Engineer: The surface this nanobody covers is mostly beta strand, with a little adjoining loop, on a fibronectin type-III domain-containing protein from Geobacteraceae.

The target, possibly one domain of that protein: MLLGTGFDVKPVVKSSNAAYYLGAPGNFRVSRSEVSGELMVTATREKFAASYYLEICEGDVTEEGWKPVDTYVRCFRIVVAGLVPGKRYTFRIRGIGSKGVGPWATSATIMCV

The starting binder: QVQLVETGGGLVQTGGSLRLSCKASGRTSGIIQMGWFRQAPGKERDFVAKIKWVLGTTTYADSVKGRFTISRDNASNMVYLLMNNLKPEDTAVYYCAAMEPSPYPADYIEGYTYWGQGTQVTVSS

Co-folded model of the target and the binder:
């Protein structure tokens, strides 16, 4: 339906259109699972994230040490398998939204068992 | 930012083998997965196999399971598809593809941003 032809017709903006914001996923943490060679990471979801991108670093955390793991629909109870018992790992996670990526959240370092 | 070049296609008899190679160059550090797809004449592009770049987990289409093997060489930025026991229905243009992080999860073809030019595989009876 086409309404009037006024050039200065302005839409009424309601507060129901929340501003886009994509922060670091909250409460990001790593824990051991019941399976050797696996670690589990968990974060609080971000409202505007369509997916979450996870990276892993073995040993000491360095800029060069971050390697991609995968993207996920959910950031709750992500299981990362195929790790080496006795090695130490650190994770970082960020949301990906329609307007780009959010900031990283970084976990504590944990030894895989 | 990533360029992919396939090699290794050709003509082979039924029951034969081929090994496809895909060289990734450019800014490859953001790649999370690489995969092989194929397109037969008049058909849609179909998934064949994929591999997680760092941890090496593989996934195969049912039609190629047990016959095809995807692998990678991190040092050379190469991905391979070893195709054994080839059948005429495997005839297609085979494409290498790479996925960077995107709003699409890793199971979605729309997340594959980079594609090679394709290499023809023809399996004669």
């Amino acid at each position: 339906m086409l309404l009037g032809t006024g050039f200065d017709v302005k839409p009424v903006v309601k507060s129901s259109n929340a501003a886009y914001y994509l922060g670091a996923p909250g409460n990001f943490r790593v824990s051991r699972s019941e399976v050797s060679g696996e670690l589990m990471v968990t974060a609080t979801r971000e409202k505007f994230a369509a997916s979450y991108y996870l990276e892993i670093c073995e040993g000491d955390v360095t800029e060069e040490g971050w390697k991609p793991v995968d993207t996920y629909v959910r950031c709750f109870r992500i299981v990362v398998a195929g790790l080496v018992p006795g090695k130490r790992y650190t994770f970082r996670i960020r949301g990906i939204g329609s307007k780009g990526v959010g900031p990283w959240a970084t976990s504590a370092t944990i030894m895989c068992v | 930012q990533v360029q992919l070049v396939e090699t290794g296609g050709g003509l082979v008899q039924t029951g034969g083998s081929l090994r496809l190679s895909c060289k990734a160059s450019g800014r490859t550090s953001g790649i999370i997965q690489m995969g092989w797809f194929r397109q037969a004449p008049g058909k849609e592009r179909d998934f064949v196999a994929k591999i997680k770049w760092v941890l090496g987990t593989t996934t195969y289409a049912d039609s190629v399971k047990g016959r095809f093997t995807i692998s990678r060489d991190n040092a050379s930025n190469m991905v391979y598809l070893l195709m054994n026991n080839l059948k005429p229905e495997d005839t297609a243009v085979y494409y290498c593809a790479a996925m960077e992080p995107s709003p699409y999860p890793a199971d979605y073809i729309e997340g594959y941003t980079y594609w090679g030019q394709g290499t023809q595989v023809t399996v004669s009876s």

Analyst: The structures and every change in binding come from computational prediction rather than experiment. Numbering runs sequentially along each chain, without an antibody scheme. Each candidate is compared with its parent, the best binder so far.

Engineer: The first mutation is I109P, in the binder's CDR3 loop, where the isoleucine has no stable target contact. What happens?

Analyst: It is predicted to diminish binding sharply, and no reliable binding arrangement emerges. Proline restricts the backbone, which may not suit this version of the loop.

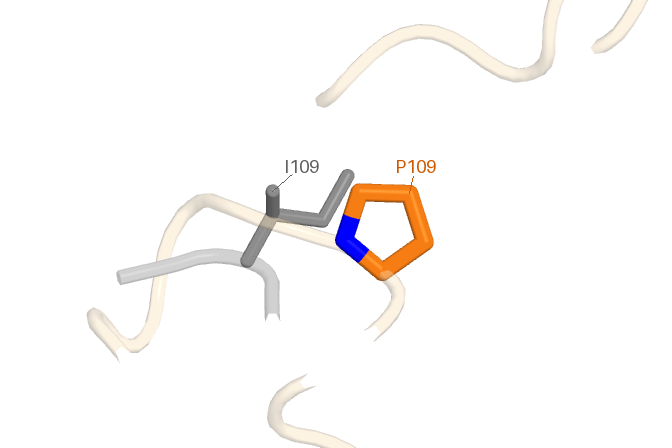
I109P, with the old side chain gray and the new one orange; target residues, otherwise blue, are too distant to draw. The close-ups each come from a single predicted structure, whose polar contacts are dashed; a bond that most other predictions lack is treated as absent in the text.

Engineer: Its neighbor Y108 also lacks a lasting target contact. What about Y108L?

Analyst: That candidate is predicted to bind much more weakly and cannot be placed with confidence. Direct contacts don't explain the loss.

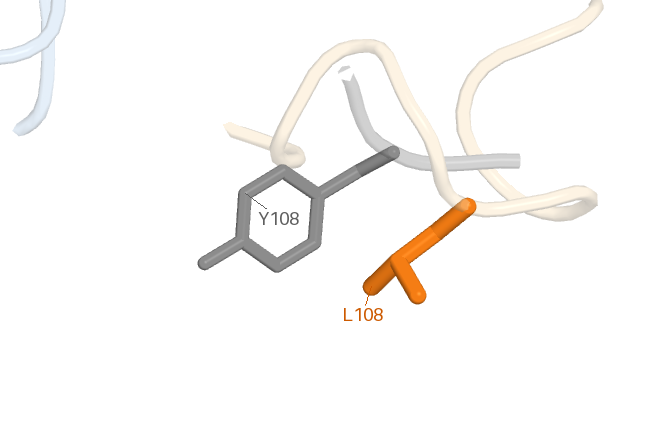
Y108L, with no target residue near enough to draw.

Engineer: In CDR2, V54 rests against the target's K67 and P68. How does V54D fare?

Analyst: Predicted binding falls steeply, leaving the pose uncertain. Although aspartate could pair with lysine, this spot probably favors nonpolar packing against the proline ring and lysine's carbon chain.

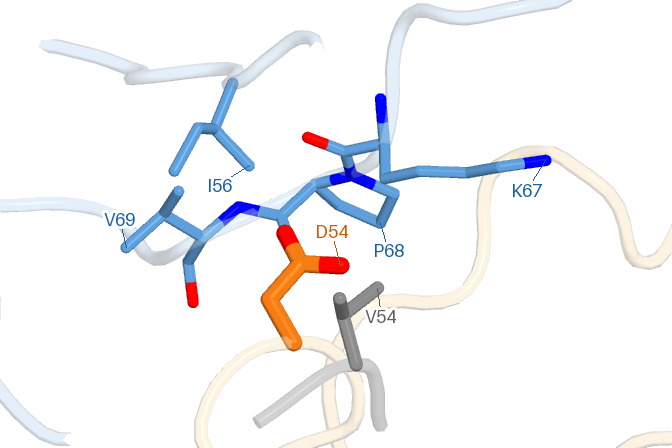
V54D overlaid on the parent's pose, beside target residues I56, K67, P68 and V69.

Engineer: P101, in CDR3, lies against the target's Y53. What does P101Y do?

Analyst: It is predicted to diminish binding greatly, with no dependable placement. Tyrosine may be too bulky here, and it gives up proline's backbone constraint.

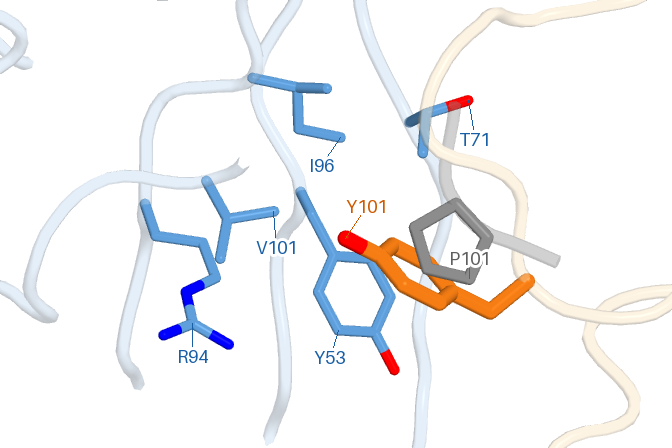
P101Y with target residues including Y53, T71 and I96.

Engineer: The backbone of A106, also in CDR3, hydrogen-bonds to the target's T71. And A106S?

Analyst: This mutation is predicted to boost binding, so the candidate becomes the parent. The pose shifts, and S106 has no consistent partner. Binder Y104 now meets target A50, while binder I32 leaves target T71. The benefit may come from that repositioning.

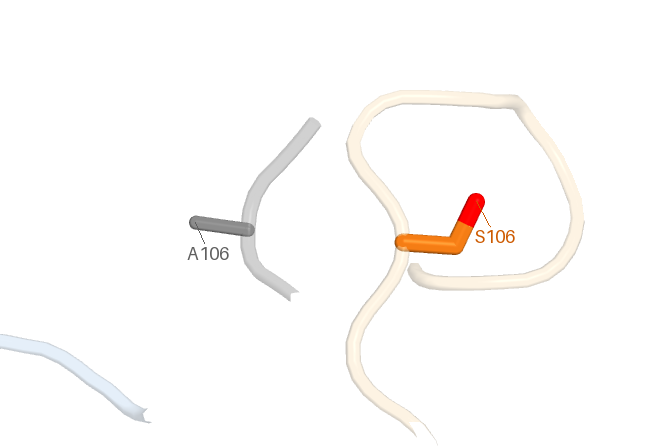
A106S, with the old binder overlaid on the new pose and no target residue in drawing range.

Engineer: With S106 in place, Y108 still has no stable target contact. How does Y108L do here?

Analyst: Predicted binding is essentially unchanged, and the parent stays. Leucine finds no lasting partner either, so the aromatic ring seems dispensable in this setting.

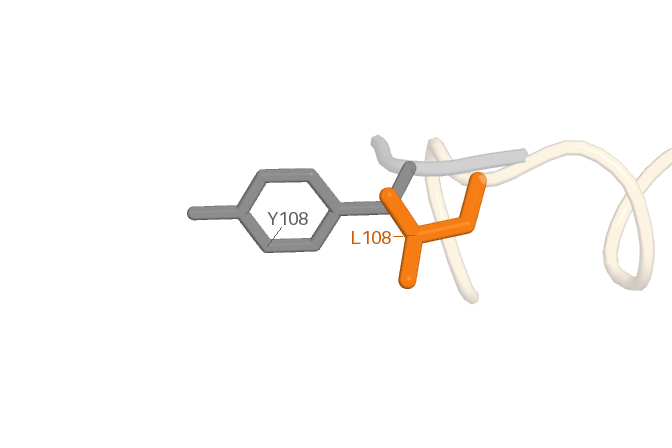
Y108L, with no target residue close enough to show.

Engineer: Now take Q33G, K52R and Y104F together. Q33 in CDR1 has no regular contact, K52 in CDR2 forms a salt bridge with target D70, and Y104 in CDR3 leans on target A50.

Analyst: The candidate is predicted to bind more tightly, and all three mutations carry forward. R52 both bridges to target D70 and packs against it, G33 has no regular contact, and F104 only grazes target S51 and T71.

More of CDR2 engages: binder K50 forms a salt bridge with target D70, and binder L55 and T57 meet target V69 and A81, respectively. In CDR3, P103 loses a backbone hydrogen bond to target S51, and P105 loses packing against target S51 and T71. The broader CDR2 contact plausibly outweighs those losses, but no single mutation can take the credit.

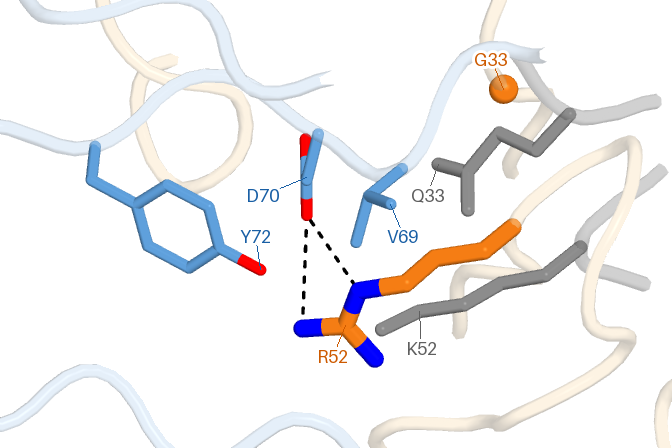
K52R and Q33G with target residues V69, D70 and Y72.

Engineer: On this parent, Y108 again lacks a steady target partner. What is the result of Y108L?

Analyst: Here it is predicted to diminish binding severely, and the pose is unresolved. Tyrosine may support the loop in some sequence backgrounds, though the contacts don't show how.

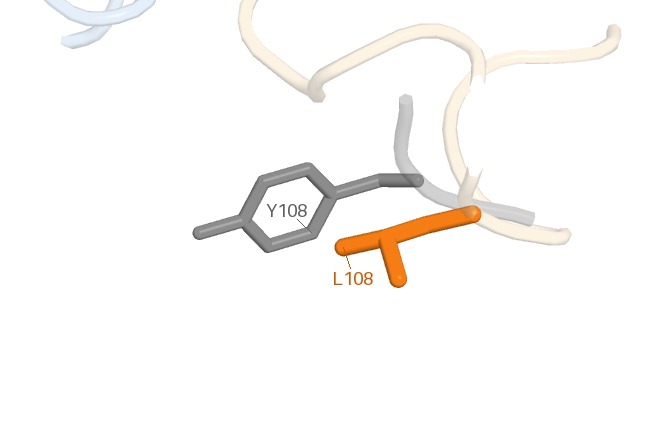
Y108L overlaid on the parent's pose, with no target residue near enough to draw.

Engineer: What if P101G removes the ring that touches the target's Y53?

Analyst: Much weaker binding is predicted, without a convincing pose. Since both glycine and tyrosine fare poorly, proline's compact shape and rigidity probably matter.

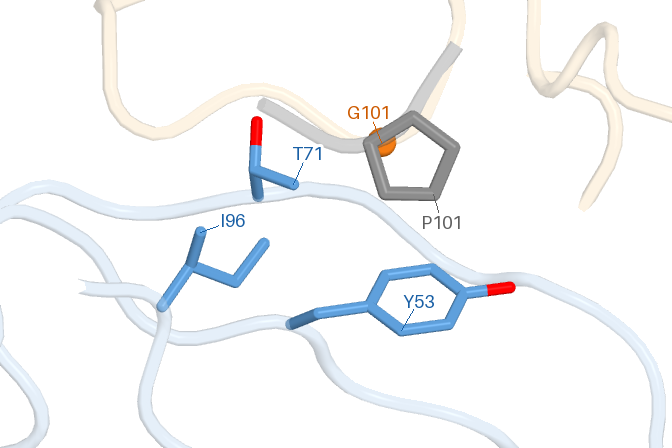
P101G overlaid on the parent's pose, with target residues Y53, T71 and I96.

Engineer: R52 packs against the target's D70 and pairs with its charge. What follows from R52G?

Analyst: The candidate is predicted to bind far more weakly. Glycine keeps no stable contact, and binder T57 loses target A81, suggesting that arginine also helps seat the rest of CDR2.

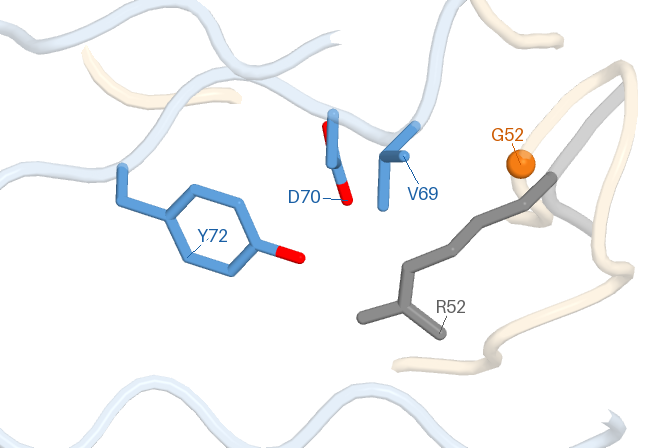
R52G with target residues V69, D70 and Y72.

Engineer: Consider P101G, P103H and S106K, all in CDR3. The prolines touch target Y53 and I96, respectively, and in this parent S106 hydrogen-bonds to target D70.

Analyst: Together they are predicted to diminish binding heavily, and no trustworthy pose results. P101G is damaging alone and could account for this, so the other two cannot be judged.

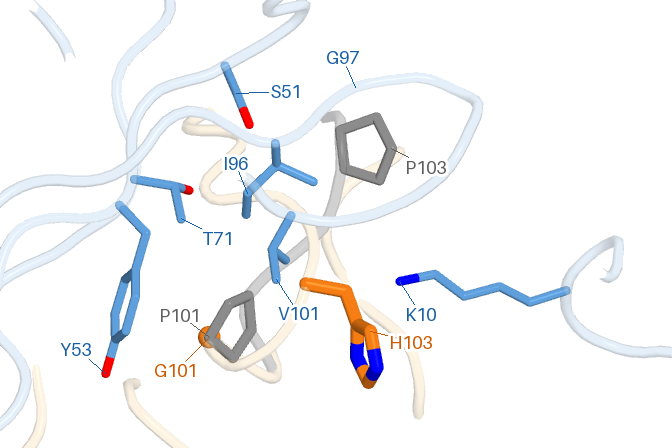
P103H and P101G overlaid on the parent's pose, with target residues including S51, Y53 and I96.

Engineer: I109 still makes no persistent target contact. How does I109P fare on this parent?

Analyst: This time it is predicted to boost binding, and it is kept. P109 has no persistent contact either, and binder S106 loses its hydrogen bond to target D70, so contacts don't explain the gain. Perhaps proline stabilizes a loop shape that suits this sequence but not the starting one.

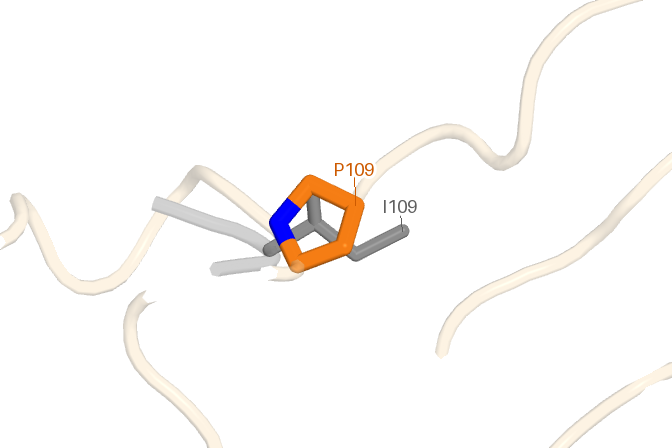
I109P, with no target residue within drawing distance.

Engineer: What about I32F, L55R and P103G? I32 in CDR1 touches target Y53, P68 and D70; L55 touches target V69 and L83; P103 touches target I96.

Analyst: That combination is predicted to bind much more weakly, with no reliable placement. Crowding at 32, charge at 55 or flexibility at 103 could each contribute, but their effects aren't separated.

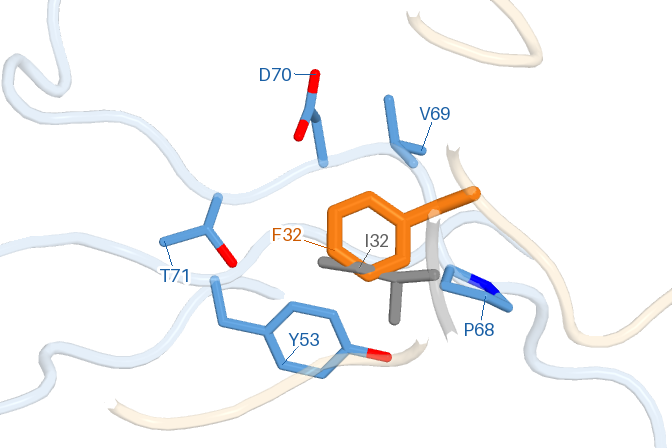
I32F with target residues including Y53, P68 and D70.

Engineer: And L55F alone, changing the CDR2 leucine that sits against the target's V69 and L83?

Analyst: Predicted binding drops sharply, and the binder's position becomes uncertain. Both side chains are hydrophobic, so shape is the likely issue: a broad, rigid ring may not fit where leucine does.

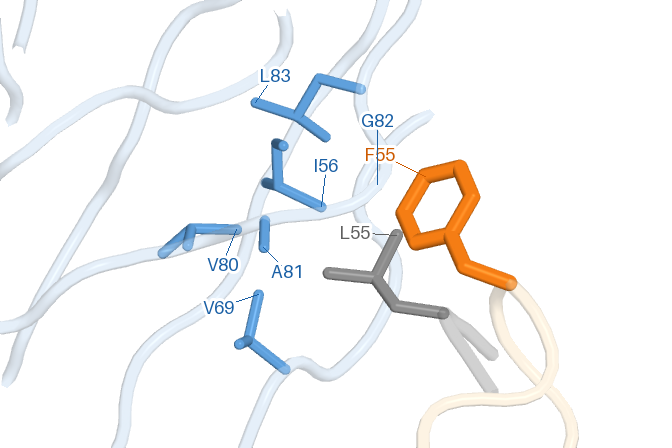
L55F with target residues including V69, V80 and L83.

Engineer: Suppose R52A, P101V and P103L come together. The original residues contact target D70, Y53 and I96, respectively.

Analyst: The set is predicted to diminish binding greatly and gives no dependable pose. Alanine cannot form a salt bridge, and valine and leucine lack proline's ring, though the blame cannot be apportioned.

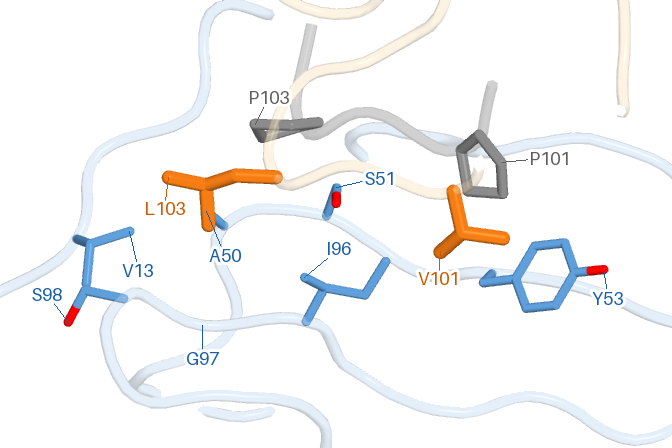
P103L and P101V with target residues including S51, Y53 and I96.

Engineer: With P109 present, R52 retains its packing and salt bridge at target D70. What does R52G do now?

Analyst: Again the candidate is predicted to bind far more weakly. G52 has no steady partner, and binder T57 parts from target A81, supporting an anchoring role for arginine.

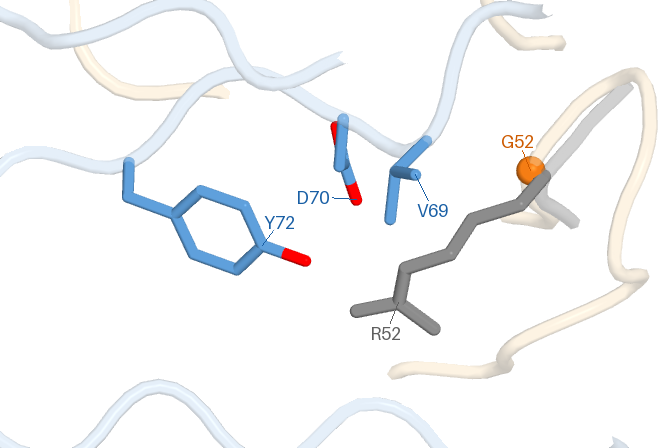
R52G beside target residues V69, D70 and Y72.

Engineer: How about R52K, putting lysine where arginine meets the target's D70?

Analyst: It too is predicted to diminish binding steeply, leaving the pose unresolved. Lysine makes that salt bridge in the starting binder, yet charge alone seems insufficient here. Arginine's reach and flat guanidinium group may fit this arrangement better.

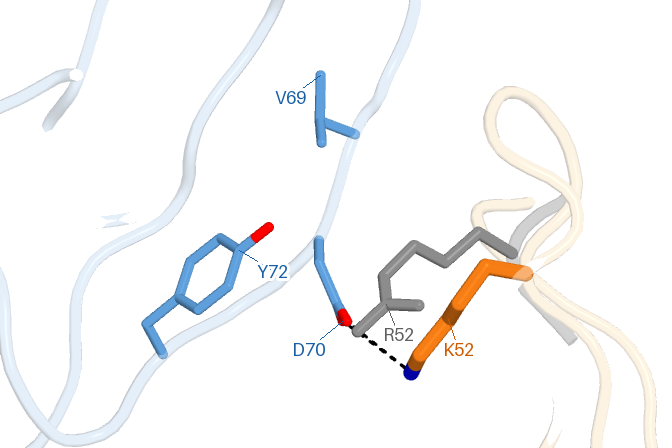
R52K with target residues V69, D70 and Y72.

Engineer: Which candidate is best overall?

Analyst: The one carrying Q33G, K52R, Y104F, A106S and I109P. It is predicted to bind far more tightly than the starting binder, with a confidently modelled interface.

Its sequence: QVQLVETGGGLVQTGGSLRLSCKASGRTSGIIGMGWFRQAPGKERDFVAKIRWVLGTTTYADSVKGRFTISRDNASNMVYLLMNNLKPEDTAVYYCAAMEPSPFPSDYPEGYTYWGQGTQVTVSS

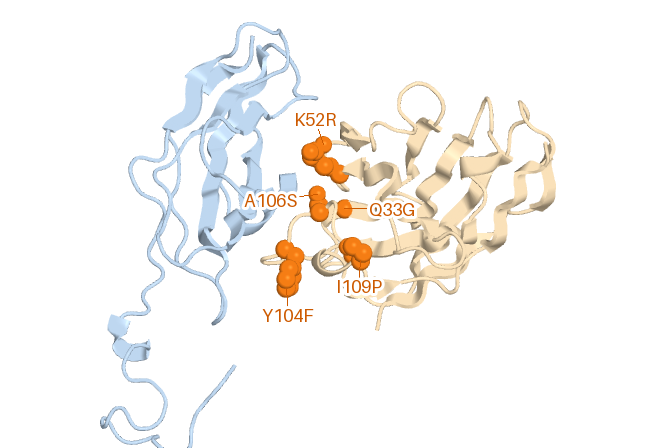
The whole final complex, with the target pale blue, the binder pale orange and side chains that differ from the start as orange spheres.

Engineer: So what does this target want from a binder?

Analyst: The predictions favor positive charge at target D70, supplied by binder K50 and, specifically, arginine at 52. Around it they favor aliphatic side chains: binder I32 against target Y53 and P68, V54 against target K67 and P68, and L55 against target V69 and L83, with binder T57 reaching target A81.

In CDR3, they favor prolines at 101, 103 and 105 against target Y53, I96 and V73, although only 101 is tested alone, plus a backbone hydrogen bond from binder S102 to target S51.

They disfavor aspartate at binder position 54, phenylalanine at 55, glycine or tyrosine at 101, and glycine or a return to lysine at 52. Binder positions 108 and 109 matter without steady contact, and their predicted effects depend on the parent, so mutations there need reassessing whenever the surrounding sequence changes.